# Shaping a nanobody against a DUF559 domain

An aspartate on one of the target's helices stood out in the starting model, with a nanobody lysine paired to its charge and a serine hydrogen-bonded to it. Beside it lay a hydrophobic patch where helix met strand. The target was a DUF559 domain-containing protein from an unclassified Asticcacaulis, and the sequence used may be one domain of it.

Target sequence: MSLPERLLWARLKHRDKGLPVFKRQYPFAPYVFDFYCAKLKLIIEIDGWSHNVGDQPEKDEFRDAFLLERGFEIMRISAQDILSDPDDIADGIYRYTAERVRQRH

Starting nanobody: EVQLVESGGGLVQPGGSLRLSCVGSGRITYIRSMGWYRQAPGQEPEFLARIKFSGSTNYADSVKGRFTISRDLAKSTVYLQMDYLKPEDTAVYYCNAHYGSGSEEAWGQGTQVTVSS

Modelled complex:
Amino acid sequence: MSLPERLLWARLKHRDKGLPVFKRQYPFAPYVFDFYCAKLKLIIEIDGWSHNVGDQPEKDEFRDAFLLERGFEIMRISAQDILSDPDDIADGIYRYTAERVRQRH
Amino acid sequence: EVQLVESGGGLVQPGGSLRLSCVGSGRITYIRSMGWYRQAPGQEPEFLARIKFSGSTNYADSVKGRFTISRDLAKSTVYLQMDYLKPEDTAVYYCNAHYGSGSEEAWGQGTQVTVSS
Repeated sequence: MSLPERLLWARLKHRDKGLPVFKRQYPFAPYVFDFYCAKLKLIIEIDGWSHNVGDQPEKDEFRDAFLLERGFEIMRISAQDILSDPDDIADGIYRYTAERVRQRH
Repeated sequence: EVQLVESGGGLVQPGGSLRLSCVGSGRITYIRSMGWYRQAPGQEPEFLARIKFSGSTNYADSVKGRFTISRDLAKSTVYLQMDYLKPEDTAVYYCNAHYGSGSEEAWGQGTQVTVSS
């Protein structure tokens, strides 16, 4: 697990702030999601600009269309933003998920 | 790819209040930050307020205590509550968003705020 993944997982795995349950490295063949919240069908992917330029854009478009058609929501978060302030990112995820849970009533 | 549309501008008397709204559209669920700027005729654009994904805010000294930025992440909407408005607040107000993994940036078309008796 990369450093950005470890930093974010350390904050997502505990539930004290009312966060919905997240799973890491969630398999959904042929894909594996970095983080997944089943309650919201929310996929969180860590996006590393320097590592993903070139080979991934076409596959990402197809995968995203396939997943969106099936009701998944995809949130792509920059690895650099996580490295800079992982608590800040986790707080944003907490607020976002709380808002989405409230809307699902 | 993100499009921003401001609303809520208009004419208001000195001492009055206005609430601006800025709605983002597109399939972006992660917006790093959203903010407000203004520009009066013949002047440089002025930063007013910014709110990060986490909810952290930053204000220009010129509006601290009078303007409040807030947002609804799920609706991709940011608000600017402007209280105790003065004639010098007269300007076109612009919404801004920073998003994506790089330096992607979106701007709205602006909404006019006029403070006059």

All structures and binding outcomes here were predicted by computation, and none was measured. Numbering runs sequentially along each chain, without an antibody scheme, which makes that aspartate target D88. The nanobody's CDR1 lay along the target strand around M75, CDR2 met the helix carrying D88, and a framework loop reached target R95, Y96 and E99. A script chose the substitutions and built each candidate on the parent sequence, meaning the best design at that point.

## 1. R27T and S54I

In the binder, R27 of CDR1 only grazed target L68. S54 of CDR2 sat against target D88 and hydrogen-bonded to it, while its backbone bonded to target R95.

With R27T and S54I, predicted affinity was far lower, and no reliable pose emerged. Isoleucine may have been too bulky so close to the helix, although the effects of the two substitutions could not be separated.

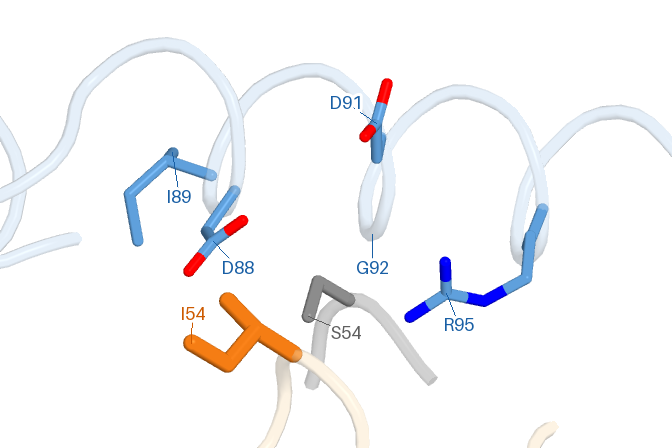
Binder S54I near target D88, G92 and R95, with the old side chain gray, the new one orange and target residues blue. In every panel, a dashed line is a polar contact in that particular model; a bond that most other predictions lack is treated as absent in the text.

## 2. Y30T and R32K

Both substitutions fell in CDR1. Binder Y30 rested on target R76, I77 and I89 and hydrogen-bonded to D81, the same target residue with which binder R32 formed a salt bridge.

The candidate scored far below the parent sequence and could not be placed with confidence. Lysine keeps the positive charge, so I suspected the loss of the tyrosine, whose reach and broad ring threonine cannot match.

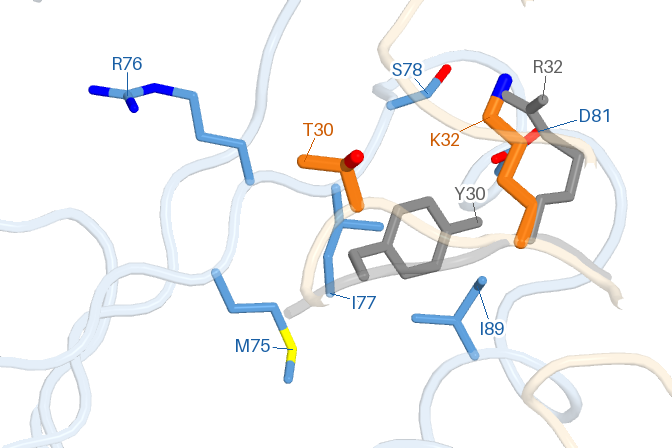
Binder Y30T and R32K, overlaid on the parent pose, with target R76, I77, D81 and I89.

## 3. T29I

This CDR1 substitution replaced a threonine that touched target E73 and M75 and hydrogen-bonded to the backbone of target I74.

Computed binding went down sharply, leaving no trustworthy complex to inspect. Isoleucine lacks the hydroxyl, but it is also longer, and crowding against the target strand seemed the likelier problem.

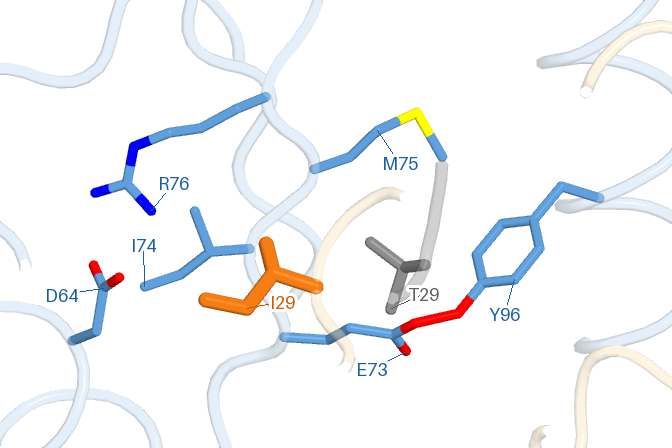
Binder T29I beside target E73, I74, M75 and Y96.

## 4. S56R and N58D

Binder S56, in CDR2, made only glancing contact with target D88, and binder N58 had no lasting partner on the target.

Together the substitutions were predicted to be helpful, and this candidate became the parent sequence. The new R56 leaned on target D88 and formed salt bridges with both D85 and D88, while binder K52 gave up its own bridge to D88. Binder D58 made no steady contact. A long cation spanning neighbouring carboxylates was the natural explanation, though S56R was never tested alone.

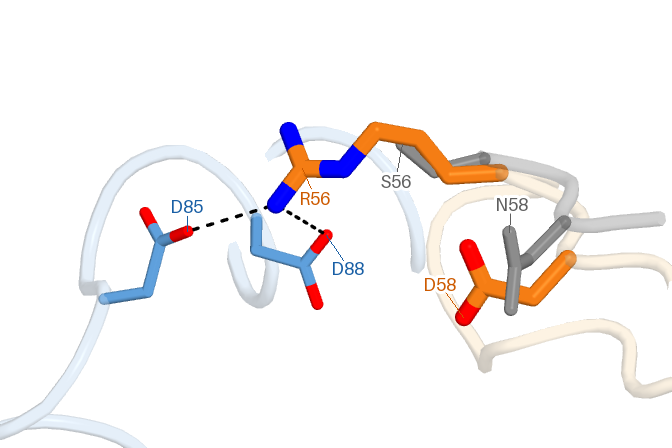
Binder S56R and N58D with target D85 and D88.

## 5. R27L and Y30D

In the new parent sequence, binder R27 lay against target L68. Binder Y30 still covered target R76, I77 and I89 and bonded to D81.

The pair was predicted to be very harmful, and the model found no convincing pose. An aspartate at position 30 would remove the ring and put negative charge near target D81, a plausible double penalty, to which R27L may have added.

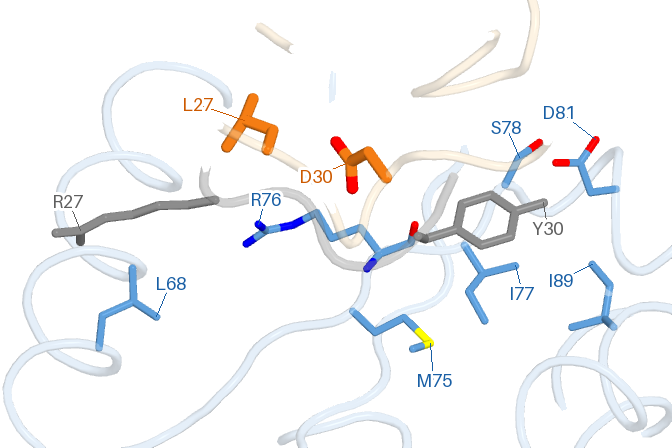
Binder Y30D and R27L, overlaid on the parent pose, with target L68, I77, D81 and I89.

## 6. S101Y

Here tyrosine replaced a CDR3 serine that hydrogen-bonded to target D47 and nestled against both D47 and S78.

Predicted affinity was lower. Y101 still touched target D47, but the hydrogen bond and the S78 contact were gone. Tyrosine carries its hydroxyl much farther from the backbone, probably too far to do the serine's job.

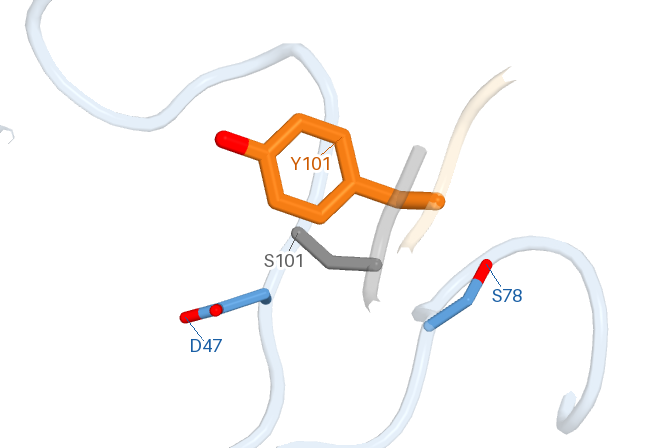
Binder S101Y with target D47 and S78.

## 7. T29V

Binder T29 now contacted target E73, M75 and Y96 and retained its bond to the I74 backbone. Valine exchanged its hydroxyl for a methyl group.

The substitution was predicted to be harmless, scoring about level with the parent sequence, which was retained. V29 lost the hydrogen bond but fitted against target E73, I74, M75 and Y96. Set beside T29I, this suggested that size mattered more here than polarity.

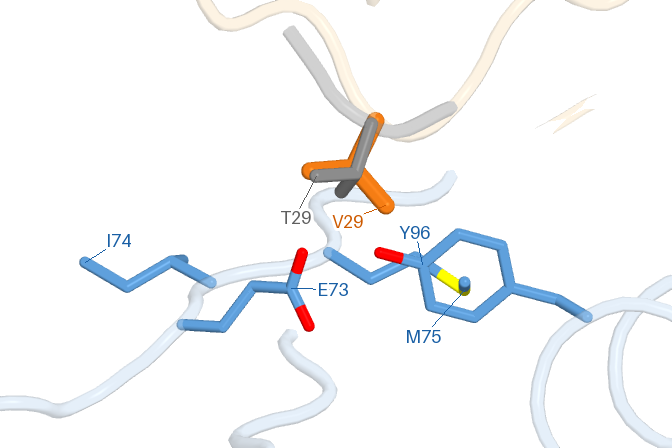
Binder T29V beside target E73, I74, M75 and Y96.

## 8. S54T and G55N

These substitutions enlarged adjacent CDR2 residues: S54, which bonded to target D88 and R95, and G55, which just brushed R95.

Computed binding fell steeply, with no dependable placement of the nanobody. Threonine can still hydrogen-bond, so its extra methyl or the loss of glycine's backbone freedom at position 55 may have been responsible.

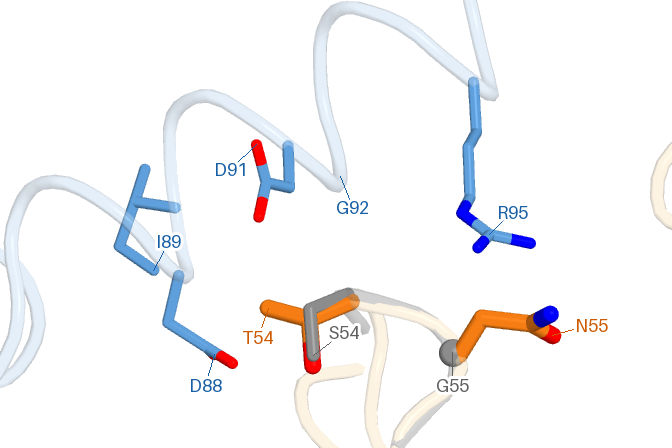
Binder S54T and G55N, overlaid on the parent pose, with target D88, D91, G92 and R95.

## 9. S54G

This time binder position 54 lost its side chain altogether, including the hydroxyl that bonded to target D88.

The candidate scored above the parent sequence and replaced it. The G54 backbone hydrogen-bonded to both the backbone and side chain of target D88 and kept the bond to R95. Elsewhere, binder K52 gained a salt bridge to target D85 and contact with D88, and binder A74 reached target R100. Removing the side chain apparently let the loop settle more closely onto the helix.

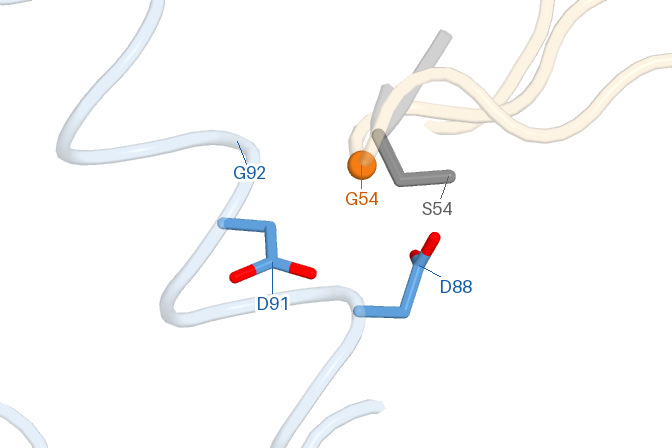
Binder S54G with target D88, D91 and G92.

## 10. T29P, R32W, G54S and E105D

Binder T29 bonded to the target strand, R32 paired with target D81, and G54 held target D88 and R95 through its backbone. E105, in CDR3, had no persistent contact.

Predicted affinity was much lower, and the pose shifted. Binder P29 came away from the target, while W32 lay on target M75, I77 and I89, without the salt bridge. Binder Y30 left target R76, I77 and D81 for E73, M75 and Y96. S54 resumed the earlier serine contacts, and D105 remained unengaged. Tryptophan may have displaced the tyrosine, or proline may have reshaped the loop.

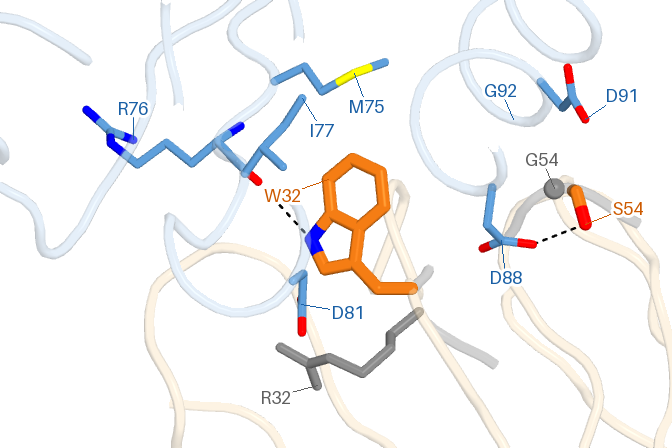
Binder G54S and R32W with target M75, I77, D81 and D88.

## 11. T29V, R32K, H98I and S103G

In CDR1, T29 sat on target E73, M75 and Y96 and bonded to I74, while R32 bridged to target D81. Neither H98 nor S103, both in CDR3, consistently touched the target.

Computed binding went up, and all four substitutions entered the parent sequence. V29 kept the packing without the hydrogen bond, K32 kept the salt bridge, and I98 and G103 made no steady contact. Binder S101 picked up target I77, while binder Y30 lost target R76. The contacts did not clearly explain the gain, although an indirect adjustment of CDR3 was possible.

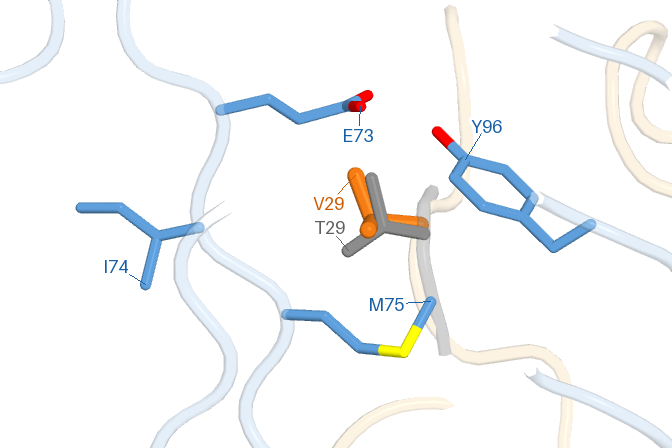
Binder T29V with target E73, I74, M75 and Y96.

## 12. F53L, G54A, G55N and G100L

Binder F53 occupied the hydrophobic patch formed by target M75, I89, G92 and I93, next to the backbone bonds of G54. Binder G55 skimmed target D88 and R95, and binder G100 skimmed target R76.

This combination scored far below the parent sequence and yielded no credible pose. Leucine might cover the patch less well than a ring, and side chains at 54 and 55 might crowd the helix, but no single cause was isolated.

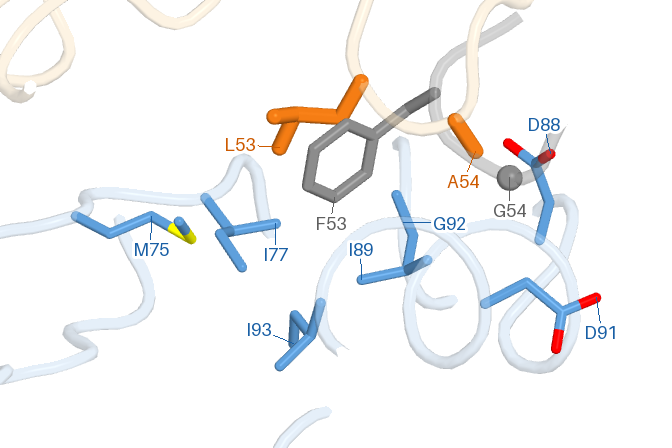
Binder F53L and G54A with target M75, D88, I89, G92 and I93.

## 13. G100N

Asparagine replaced the CDR3 glycine that lay at the fringe of target R76.

Predicted affinity was essentially unchanged, and the parent sequence kept its glycine. N100 touched R76 just as lightly, so this position seemed to have room for a modest side chain without gaining from it.

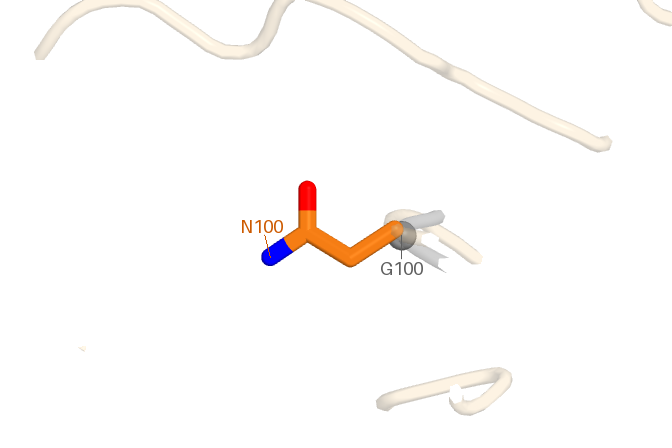
Binder G100N, with no target residue near enough to draw.

## 14. R27Q, Y30N, K32Y and K52M

By now binder R27 formed a salt bridge with target E73, though it also lay near the like charge of target R100. Binder Y30 touched target I77 and I89 and bonded to D81. Binder K32 and K52 paired with target D81 and D85, respectively.

The set was predicted to be severely harmful, and the binding mode became uncertain. Removing positive charges from an acidic surface's partner, along with the tyrosine ring, probably cost both attraction and packing.

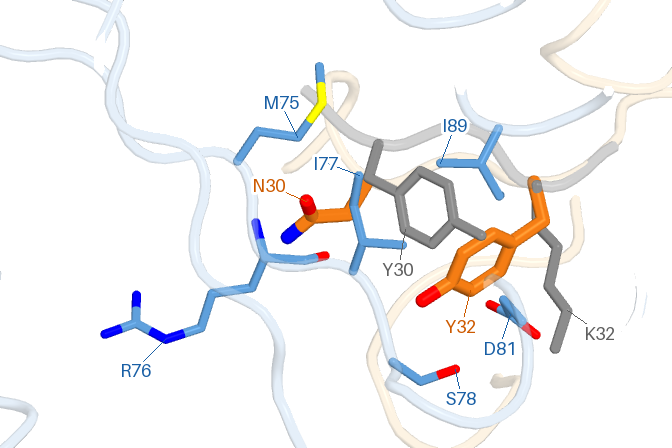
Binder Y30N and K32Y, overlaid on the parent pose, with target I77, D81 and I89.

## 15. Y30V, F53L, G55N and S101G

Binder Y30 and F53 shared the surface around target I89, and G55 lightly touched target D88 and R95. Binder S101 bonded to target D47 and lay along R76, I77 and S78.

Computed binding dropped a long way, and no pose could be trusted. Valine and leucine preserve hydrophobicity, so the size and shape of the rings may have mattered. The other two substitutions clouded that reading.

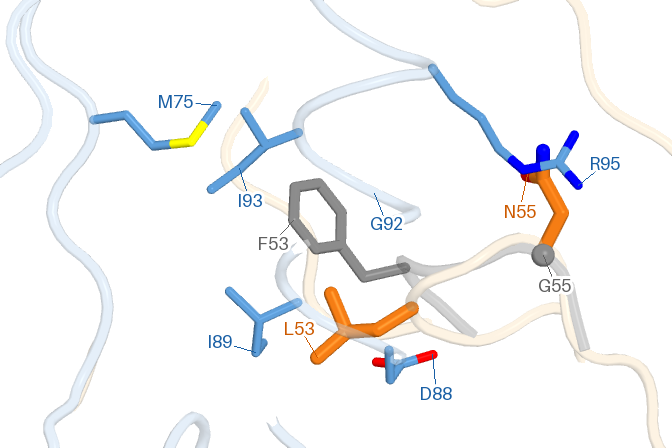
Binder F53L and G55N, overlaid on the parent pose, with target M75, I89, I93 and R95.

## 16. R27S, F53G, G55I and R56F

Binder R27 paired with target E73, and R56 with target D85 and D88. Binder F53 covered the hydrophobic patch, while G55 sat at the edge of the helix.

Predicted affinity was far lower, with no well-defined complex. Glycine would leave the patch bare, and neither serine nor phenylalanine can form a salt bridge, so several losses probably combined.

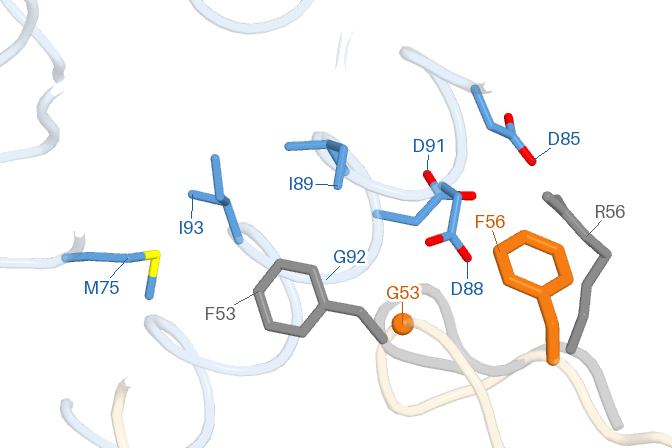
Binder F53G and R56F, overlaid on the parent pose, with target M75, D85, D88, I89 and I93.

## What the predictions favored

The best design was candidate 11, carrying T29V, R32K, S54G, S56R, N58D, H98I and S103G. Its predicted binding was far better than that of the starting nanobody, and its interface was modelled with confidence.

Final nanobody: EVQLVESGGGLVQPGGSLRLSCVGSGRIVYIKSMGWYRQAPGQEPEFLARIKFGGRTDYADSVKGRFTISRDLAKSTVYLQMDYLKPEDTAVYYCNAIYGSGGEEAWGQGTQVTVSS

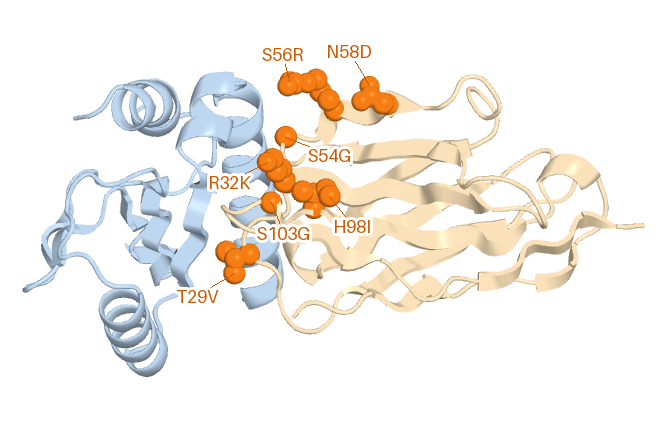
The final complex, with the target pale blue, the binder pale orange and side chains that differ from the start as orange spheres.

The predictions favored an aromatic core, with binder Y30 on target I77 and I89 and binder F53 on target M75, I89, G92 and I93. Every candidate that replaced either ring fared much worse, although each carried other substitutions too. Around that core they favored positive side chains facing the target's aspartates: lysine or arginine at binder position 32 for D81, lysine at 52 for D85, and arginine at 56 for D85 and D88. Framework L73 and A74 extended the interface along the helix but were never varied.

Where the chains came close, small binder residues did best: glycine at 54, threonine or valine at 29, and serine at 101 for target D47. The clearest things to avoid were isoleucine at 29 and tyrosine at 101, each predicted to be harmful alone. The combined substitutions also argued against anything larger than serine at 54, replacing the glycine at 55, or stripping away the rings and the positive charges around them.